Q: The target is a DUF6894 domain-containing protein from Belnapia, possibly just one domain of it: MPRFFLHVRTDEDLISDPEGSELPDLISAQNEALVGLRQLVADSIRGSRIPVVQQIEIADEVGQILATVRFQDALQSLEADYRR

The starting design is an 87-residue minibinder: SEIKRRLRRIVDELLSILEAIENGEKISKKEVKKKLSEKYKELKEIVKEIEEAEEEGEEEEVIEEYEHLALFALMLILYIYILLKKQ

Backbone model:
């Protein structure tokens, strides 16, 4: 399985994913990034100050950015669920 | 449940604010920031109540619904703050 690196971009810096995850395809990596972004945002309400997560950048083993999952993508998904 | 009702009220109020901004309505940044701060504070209290309900054995599906709503409210607050900074 290909390995994807899910780097977290905040309003302050880029937090690199040093290990990556083996996932079957890019769509799976995008879903994993969406879940991860939601978890990071949820964690911020329970702790002290946490930088605002803007997006997760999905890279391959050579560092090429393949896709970006943005805060707004996660928000739109939640709004669609709510309005259903 | 009172938790769910409070969460939906917060979400609905935040959606109303977001829709006003998106429709180009004239909005006081100071008043919106005050409302966001109050909603965030209330949301933190509700999250503690959700944790207490979970510890007291509330059903997992109910807890998941509360957490889903709380996450949505939090993301709305943050998104509105981002939009206000752009103005």

Where do they meet?

A: Mostly along target helices, which present a hydrophobic surface including Val41, Ile45, Phe71, Leu75, Leu78 and Tyr82. The binder's third helix lies across it, while its first reaches target Tyr82 and its second target Ile45. All structures and outcomes here are computed rather than measured, with binding judged by how a model rates each predicted interface.

Q: Each trial alters the parent, the best design so far. What comes of proline in place of binder Leu15 and lysine in place of Leu74?

A: The variant comes out far behind in the prediction. Leu15 lies against target Tyr82, and Leu74 against target Val41 and Ile45, but after the substitutions the model cannot place the binder reliably. Proline may disrupt the first helix, and lysine brings charge to a hydrophobic patch. Either could be responsible.

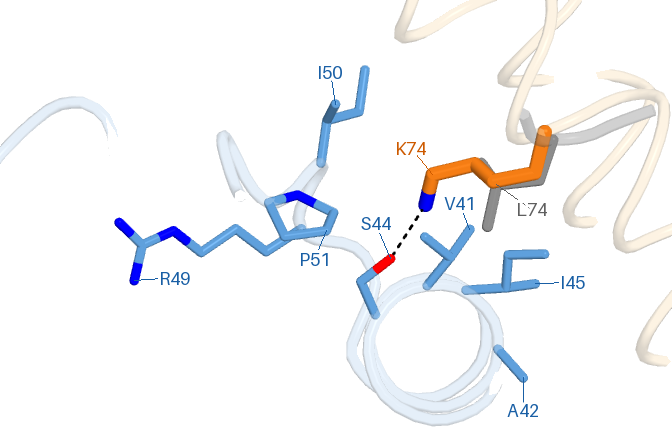
Lysine (orange) in place of binder Leu74 (gray), with target residues including Val41 and Ile45 in blue. Dashes in these pictures mark polar contacts in a single prediction; the text counts only contacts that most of the models share.

Q: And lysine in place of binder Arg8, with leucine in place of Phe72?

A: The score is essentially unchanged, so the parent stays. Lys8 only grazes target Tyr82, which arginine rests against. Leu72 keeps target Leu78, Glu79 and Tyr82 but loses target Leu75. A smaller hydrophobic side chain seems adequate here.

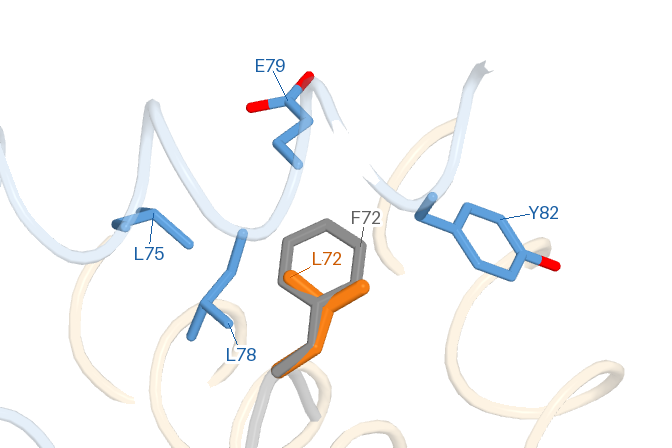
Leucine in place of binder Phe72, with target Leu75, Leu78, Glu79 and Tyr82.

Q: What about methionine in place of binder Arg8 and valine in place of Leu69?

A: That is an equally good predicted binder. Both new side chains meet target Tyr82, as the old ones do, although binder Leu15 loses touch with it. The packing around this ring appears forgiving.

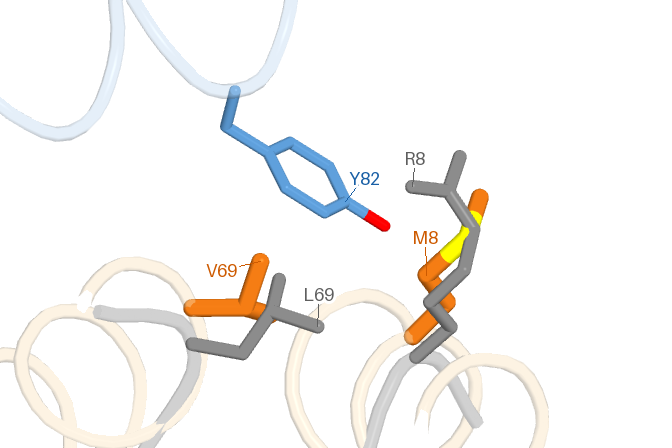
Methionine in place of binder Arg8 and valine in place of Leu69, beside target Tyr82.

Q: Suppose lysine in place of binder Arg8 comes with glutamine in place of Lys35?

A: It finishes level with the parent in the prediction. Lys8 again only brushes target Tyr82, and position 35, in the second helix, has no lasting target contact with either residue. Binder Tyr40 leaves target Ile45 at no evident cost.

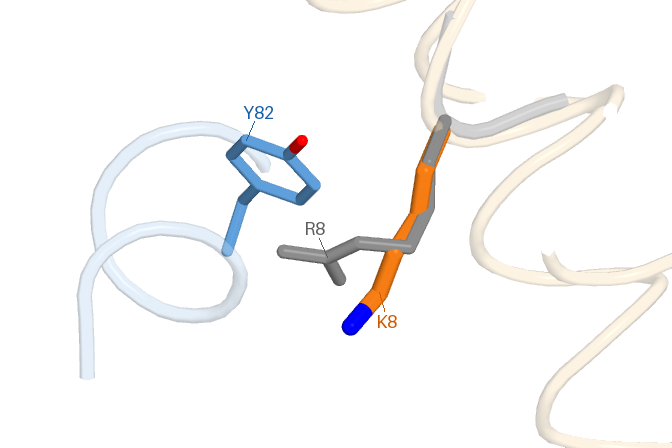
Lysine in place of binder Arg8, beside target Tyr82.

Q: How does tyrosine in place of binder Arg8 fare alone?

A: It is computed to be neutral. Tyrosine lies against target Tyr82 as arginine does, which suggests that the positive charge is dispensable and a ring adds little.

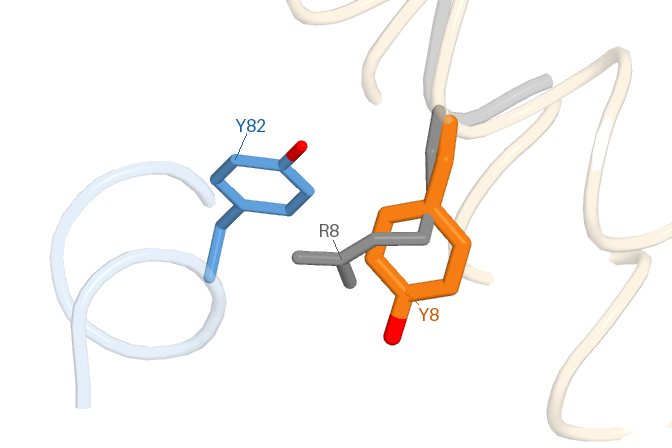
Tyrosine in place of binder Arg8, next to target Tyr82.

Q: And alanine in place of binder Ser37, with leucine in place of Phe72?

A: The score hardly moves. Neither residue at position 37, in the second helix, steadily engages the target. Leu72 holds target Leu78 and Tyr82 while giving up Leu75 and Glu79, and binder Leu15 picks up that glutamate, perhaps compensating.

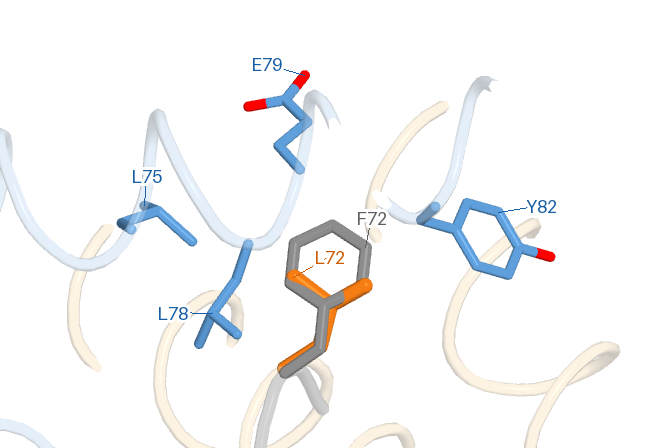
Leucine in place of binder Phe72, shown with target Leu75, Leu78, Glu79 and Tyr82.

Q: What happens with phenylalanine in place of binder Met75 and arginine in place of Ile82?

A: The pair comes out ahead in the prediction and becomes the parent. Phe75 retains methionine's contacts with target Phe71, Ala74, Leu75 and Leu78 and extends to Arg38 and Val41, though binder Leu71 lets go of that valine. The ring probably fills the space between the target helices more fully. Where Ile82 has no steady partner, Arg82 hydrogen-bonds to the backbone of target Val53 and leans on target Phe71. Either substitution, or both, could supply the gain.

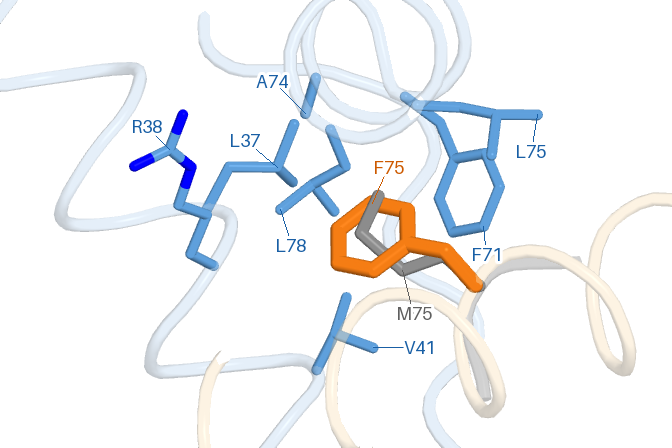
Phenylalanine in place of binder Met75, among target Arg38, Val41, Phe71, Ala74, Leu75 and Leu78.

Q: What does isoleucine in place of binder Leu78 do?

A: It gives a better predicted binder and is carried forward. This third-helix residue keeps leucine's contact with target Phe71 and adds target Pro51, while binder Arg82 gains a hydrogen bond to the Pro51 backbone. The two side chains are the same size, so isoleucine's branching nearer the backbone may simply fit this target loop better.

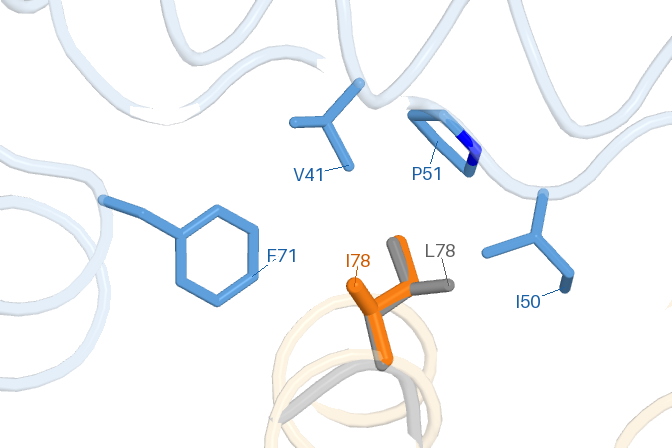
Isoleucine in place of binder Leu78, with target Val41, Ile50, Pro51 and Phe71.

Q: And isoleucine in place of binder Arg8?

A: The prediction is a tie. Isoleucine scarcely reaches target Tyr82, another sign that arginine's contact there contributes little.

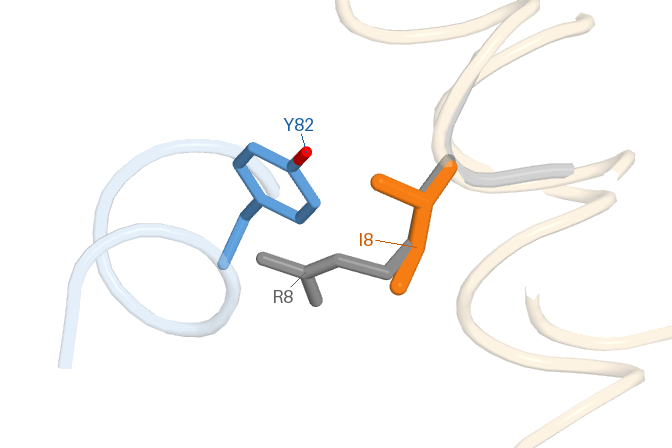
Isoleucine in place of binder Arg8, shown with target Tyr82.

Q: How about tryptophan in place of binder Phe72 and lysine in place of Tyr79?

A: This variant is inferior by the score and is dropped. Trp72 loses target Leu75, while Lys79 gives up target Phe71 and trades packing on target Gln72 for a hydrogen bond. Binder Val11, Asp12 and Leu15 all lose target Tyr82. New hydrogen bonds from binder Arg8 to that tyrosine and from binder His68 to the target Leu78 backbone apparently do not compensate. Tryptophan's bulk may displace the first helix, or the missing Tyr79 ring may matter more.

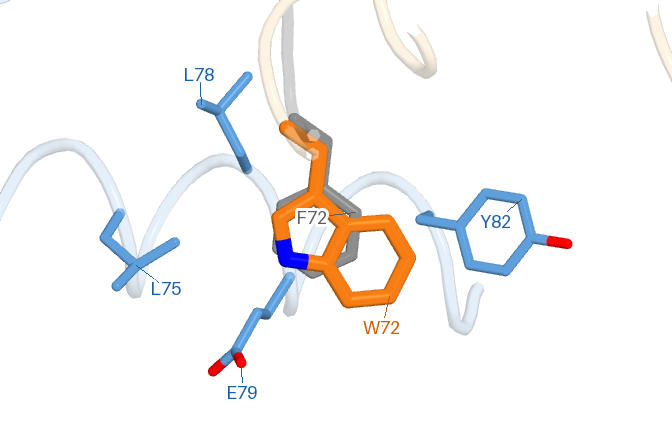
Tryptophan in place of binder Phe72, with target Leu75, Leu78, Glu79 and Tyr82.

Q: What of alanine in place of binder Lys85?

A: It is computed to make no real difference. Near the end of the third helix, neither side chain keeps a contact with the target.

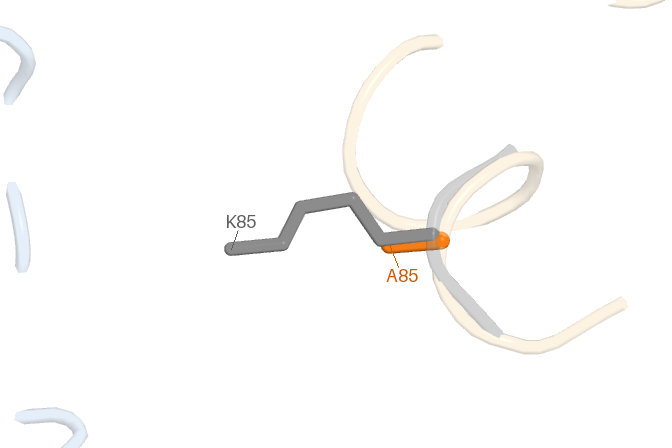
Alanine in place of binder Lys85, with no target residue near enough to draw.

Q: And isoleucine in place of binder Arg8, with tyrosine in place of Glu19?

A: They leave the score about where it is. Ile8 again just skims target Tyr82. Glu19 has no steady contact in this parent, whereas Tyr19 hydrogen-bonds to target Glu79. Such a bond may gain little if it merely replaces bonds to water.

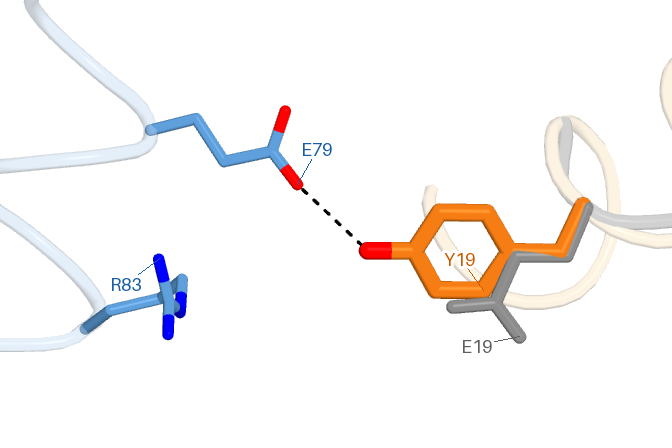
Tyrosine in place of binder Glu19, with target Glu79 and Arg83.

Q: What follows from proline in place of binder Ser16 and phenylalanine in place of Leu74?

A: The combination is computed to be favorable and becomes the parent. Position 16, in the first helix, has no steady target contact before or after. Phe74 keeps target Ile45 but not Val41, and neighboring binder Phe75 now reaches target Leu37. Meanwhile binder Tyr40 and Lys44 leave target Ile45, binder Leu71 leaves target Leu78, and binder Glu19 sits near the like-charged target Glu79. The binder may settle differently, but the contacts do not clearly explain the gain, and neither substitution is tested alone.

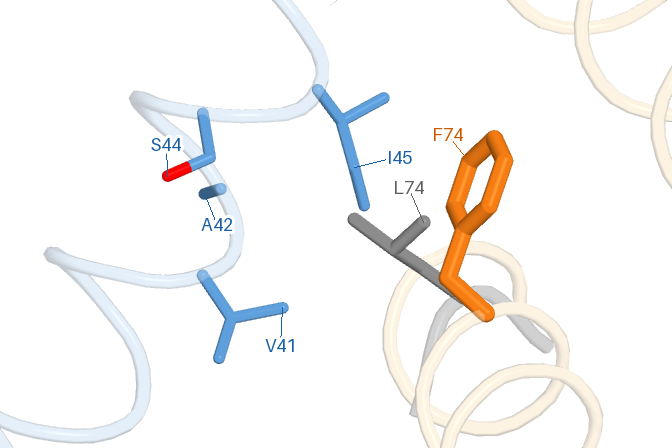
Phenylalanine in place of binder Leu74, with target Val41, Ala42, Ser44 and Ile45.

Q: What about arginine in place of binder Lys44 and methionine in place of Phe74?

A: The result is a poorer predicted binder, so the parent stands. Lys44 hydrogen-bonds to target Ser48, while Arg44 bonds to the target Ile45 backbone instead. Met74 touches target Val41 as well as Ile45, but binder Phe75 loses target Leu37. A ring at 74 may help seat its neighbor, though the change at 44 could also account for the decline.

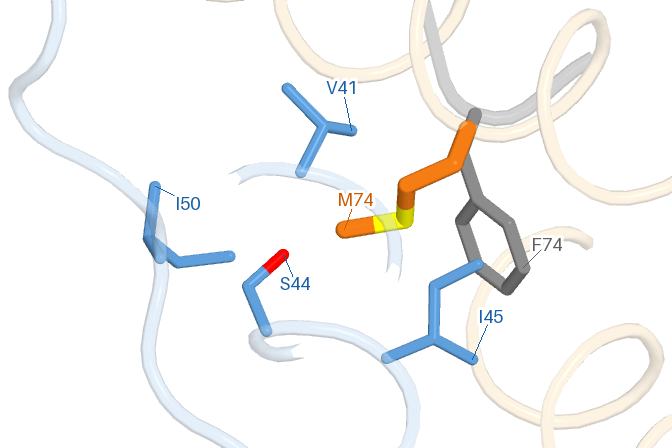
Methionine in place of binder Phe74, with target Val41, Ser44, Ile45 and Ile50.

Q: And leucine in place of binder Phe72, with valine in place of Phe75?

A: By the score, that is far inferior to the parent. Val75 keeps target Phe71, Leu75 and Leu78 but loses Leu37, Arg38, Val41 and Ala74. Leu72 loses target Leu75 and Glu79. Since earlier parents tolerate Leu72, the likelier cause is valine being too short to span the target helices, although shrinking both residues may compound the loss.

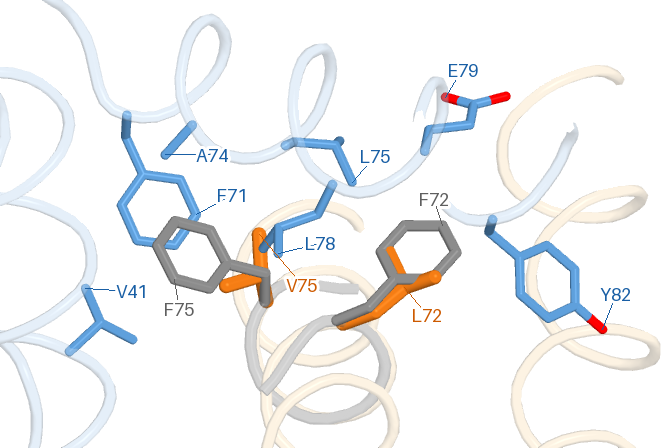
Valine in place of binder Phe75 and leucine in place of Phe72, with target Val41, Phe71, Ala74, Leu75, Leu78 and Tyr82.

Q: How do arginine in place of binder His68 and tryptophan in place of Arg82 fare?

A: They are computed to be strongly unfavorable. His68 rests on target Leu78 and Asp81 and hydrogen-bonds to the aspartate; Arg68 holds no steady contact, despite its complementary charge. Trp82 loses target Phe71 and the backbone bonds to target Pro51 and Val53, merely grazing target Gln54. Polar anchors vanish at both ends of the third helix's contact surface, and either loss might dominate.

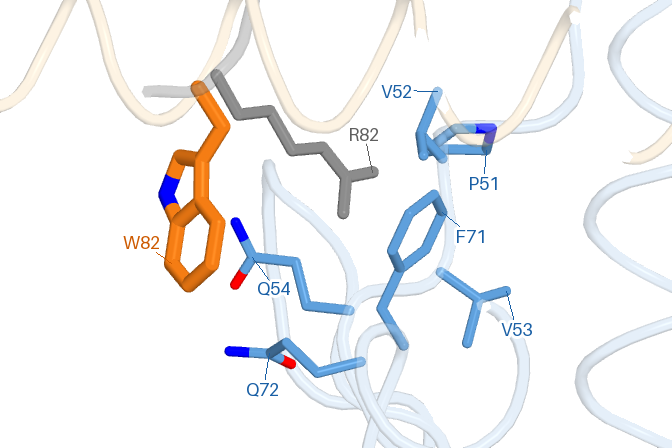
Tryptophan in place of binder Arg82, with target Pro51, Val53, Gln54 and Phe71.

Q: And phenylalanine in place of binder Leu76?

A: It falls far behind in the prediction. Leucine sits against target Leu75, which the ring hardly reaches. Binder Leu15 also loses target Tyr82, and binder Glu19 moves away from target Glu79 and loses its salt bridge to target Arg83. With these first-helix contacts affected, the larger ring may be disturbing how the binder's own helices fit together.

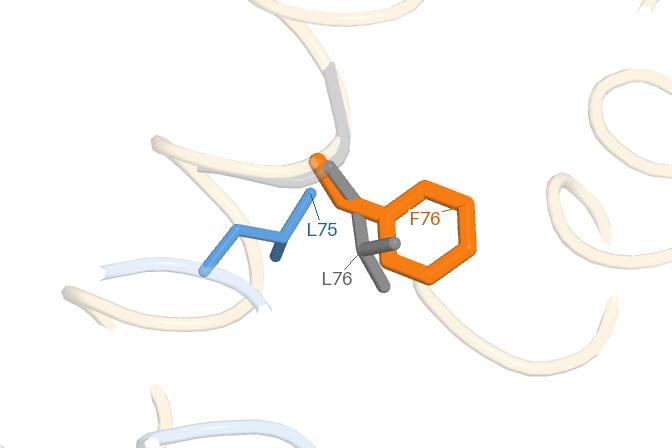
Phenylalanine in place of binder Leu76, beside target Leu75.

Q: Which design is best overall?

A: The one carrying binder Pro16, Phe74, Phe75, Ile78 and Arg82. It is a far better predicted binder than the start, with a confidently modelled interface.

Its sequence is: SEIKRRLRRIVDELLPILEAIENGEKISKKEVKKKLSEKYKELKEIVKEIEEAEEEGEEEEVIEEYEHLALFAFFLIIYIYRLLKKQ

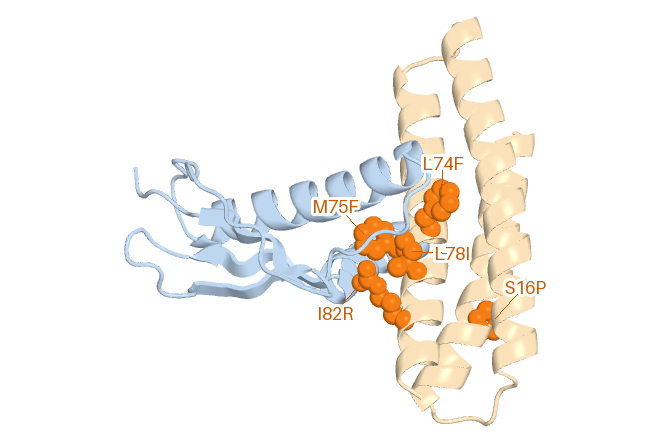
The final complex, with the target pale blue, the binder pale orange and side chains that differ from the start as orange spheres.

Q: What does this target want from a binder?

A: The predictions favor a closely fitted hydrophobic face on the binder's third helix: phenylalanine at 75 between the target helices, phenylalanine at 74 on target Ile45, leucine at 76 on target Leu75, and isoleucine at 78 against target Pro51 and Phe71. Binder position 72 accepts phenylalanine or, in the earlier parent, leucine.

Around that face, they favor keeping binder Tyr79 against target Phe71, and hydrogen bonds from binder Arg82 to the target backbone, His68 to target Asp81 and Lys44 to target Ser48. Binder position 8 accepts varied side chains, and the substitutions at 35, 37 and 85 change little.

The clearest thing to avoid is phenylalanine at binder position 76. On the less certain evidence of paired substitutions, the predictions also disfavor a small residue at 75, lysine at 74 or 79, tryptophan at 72 or 82, arginine at 68 and proline at 15.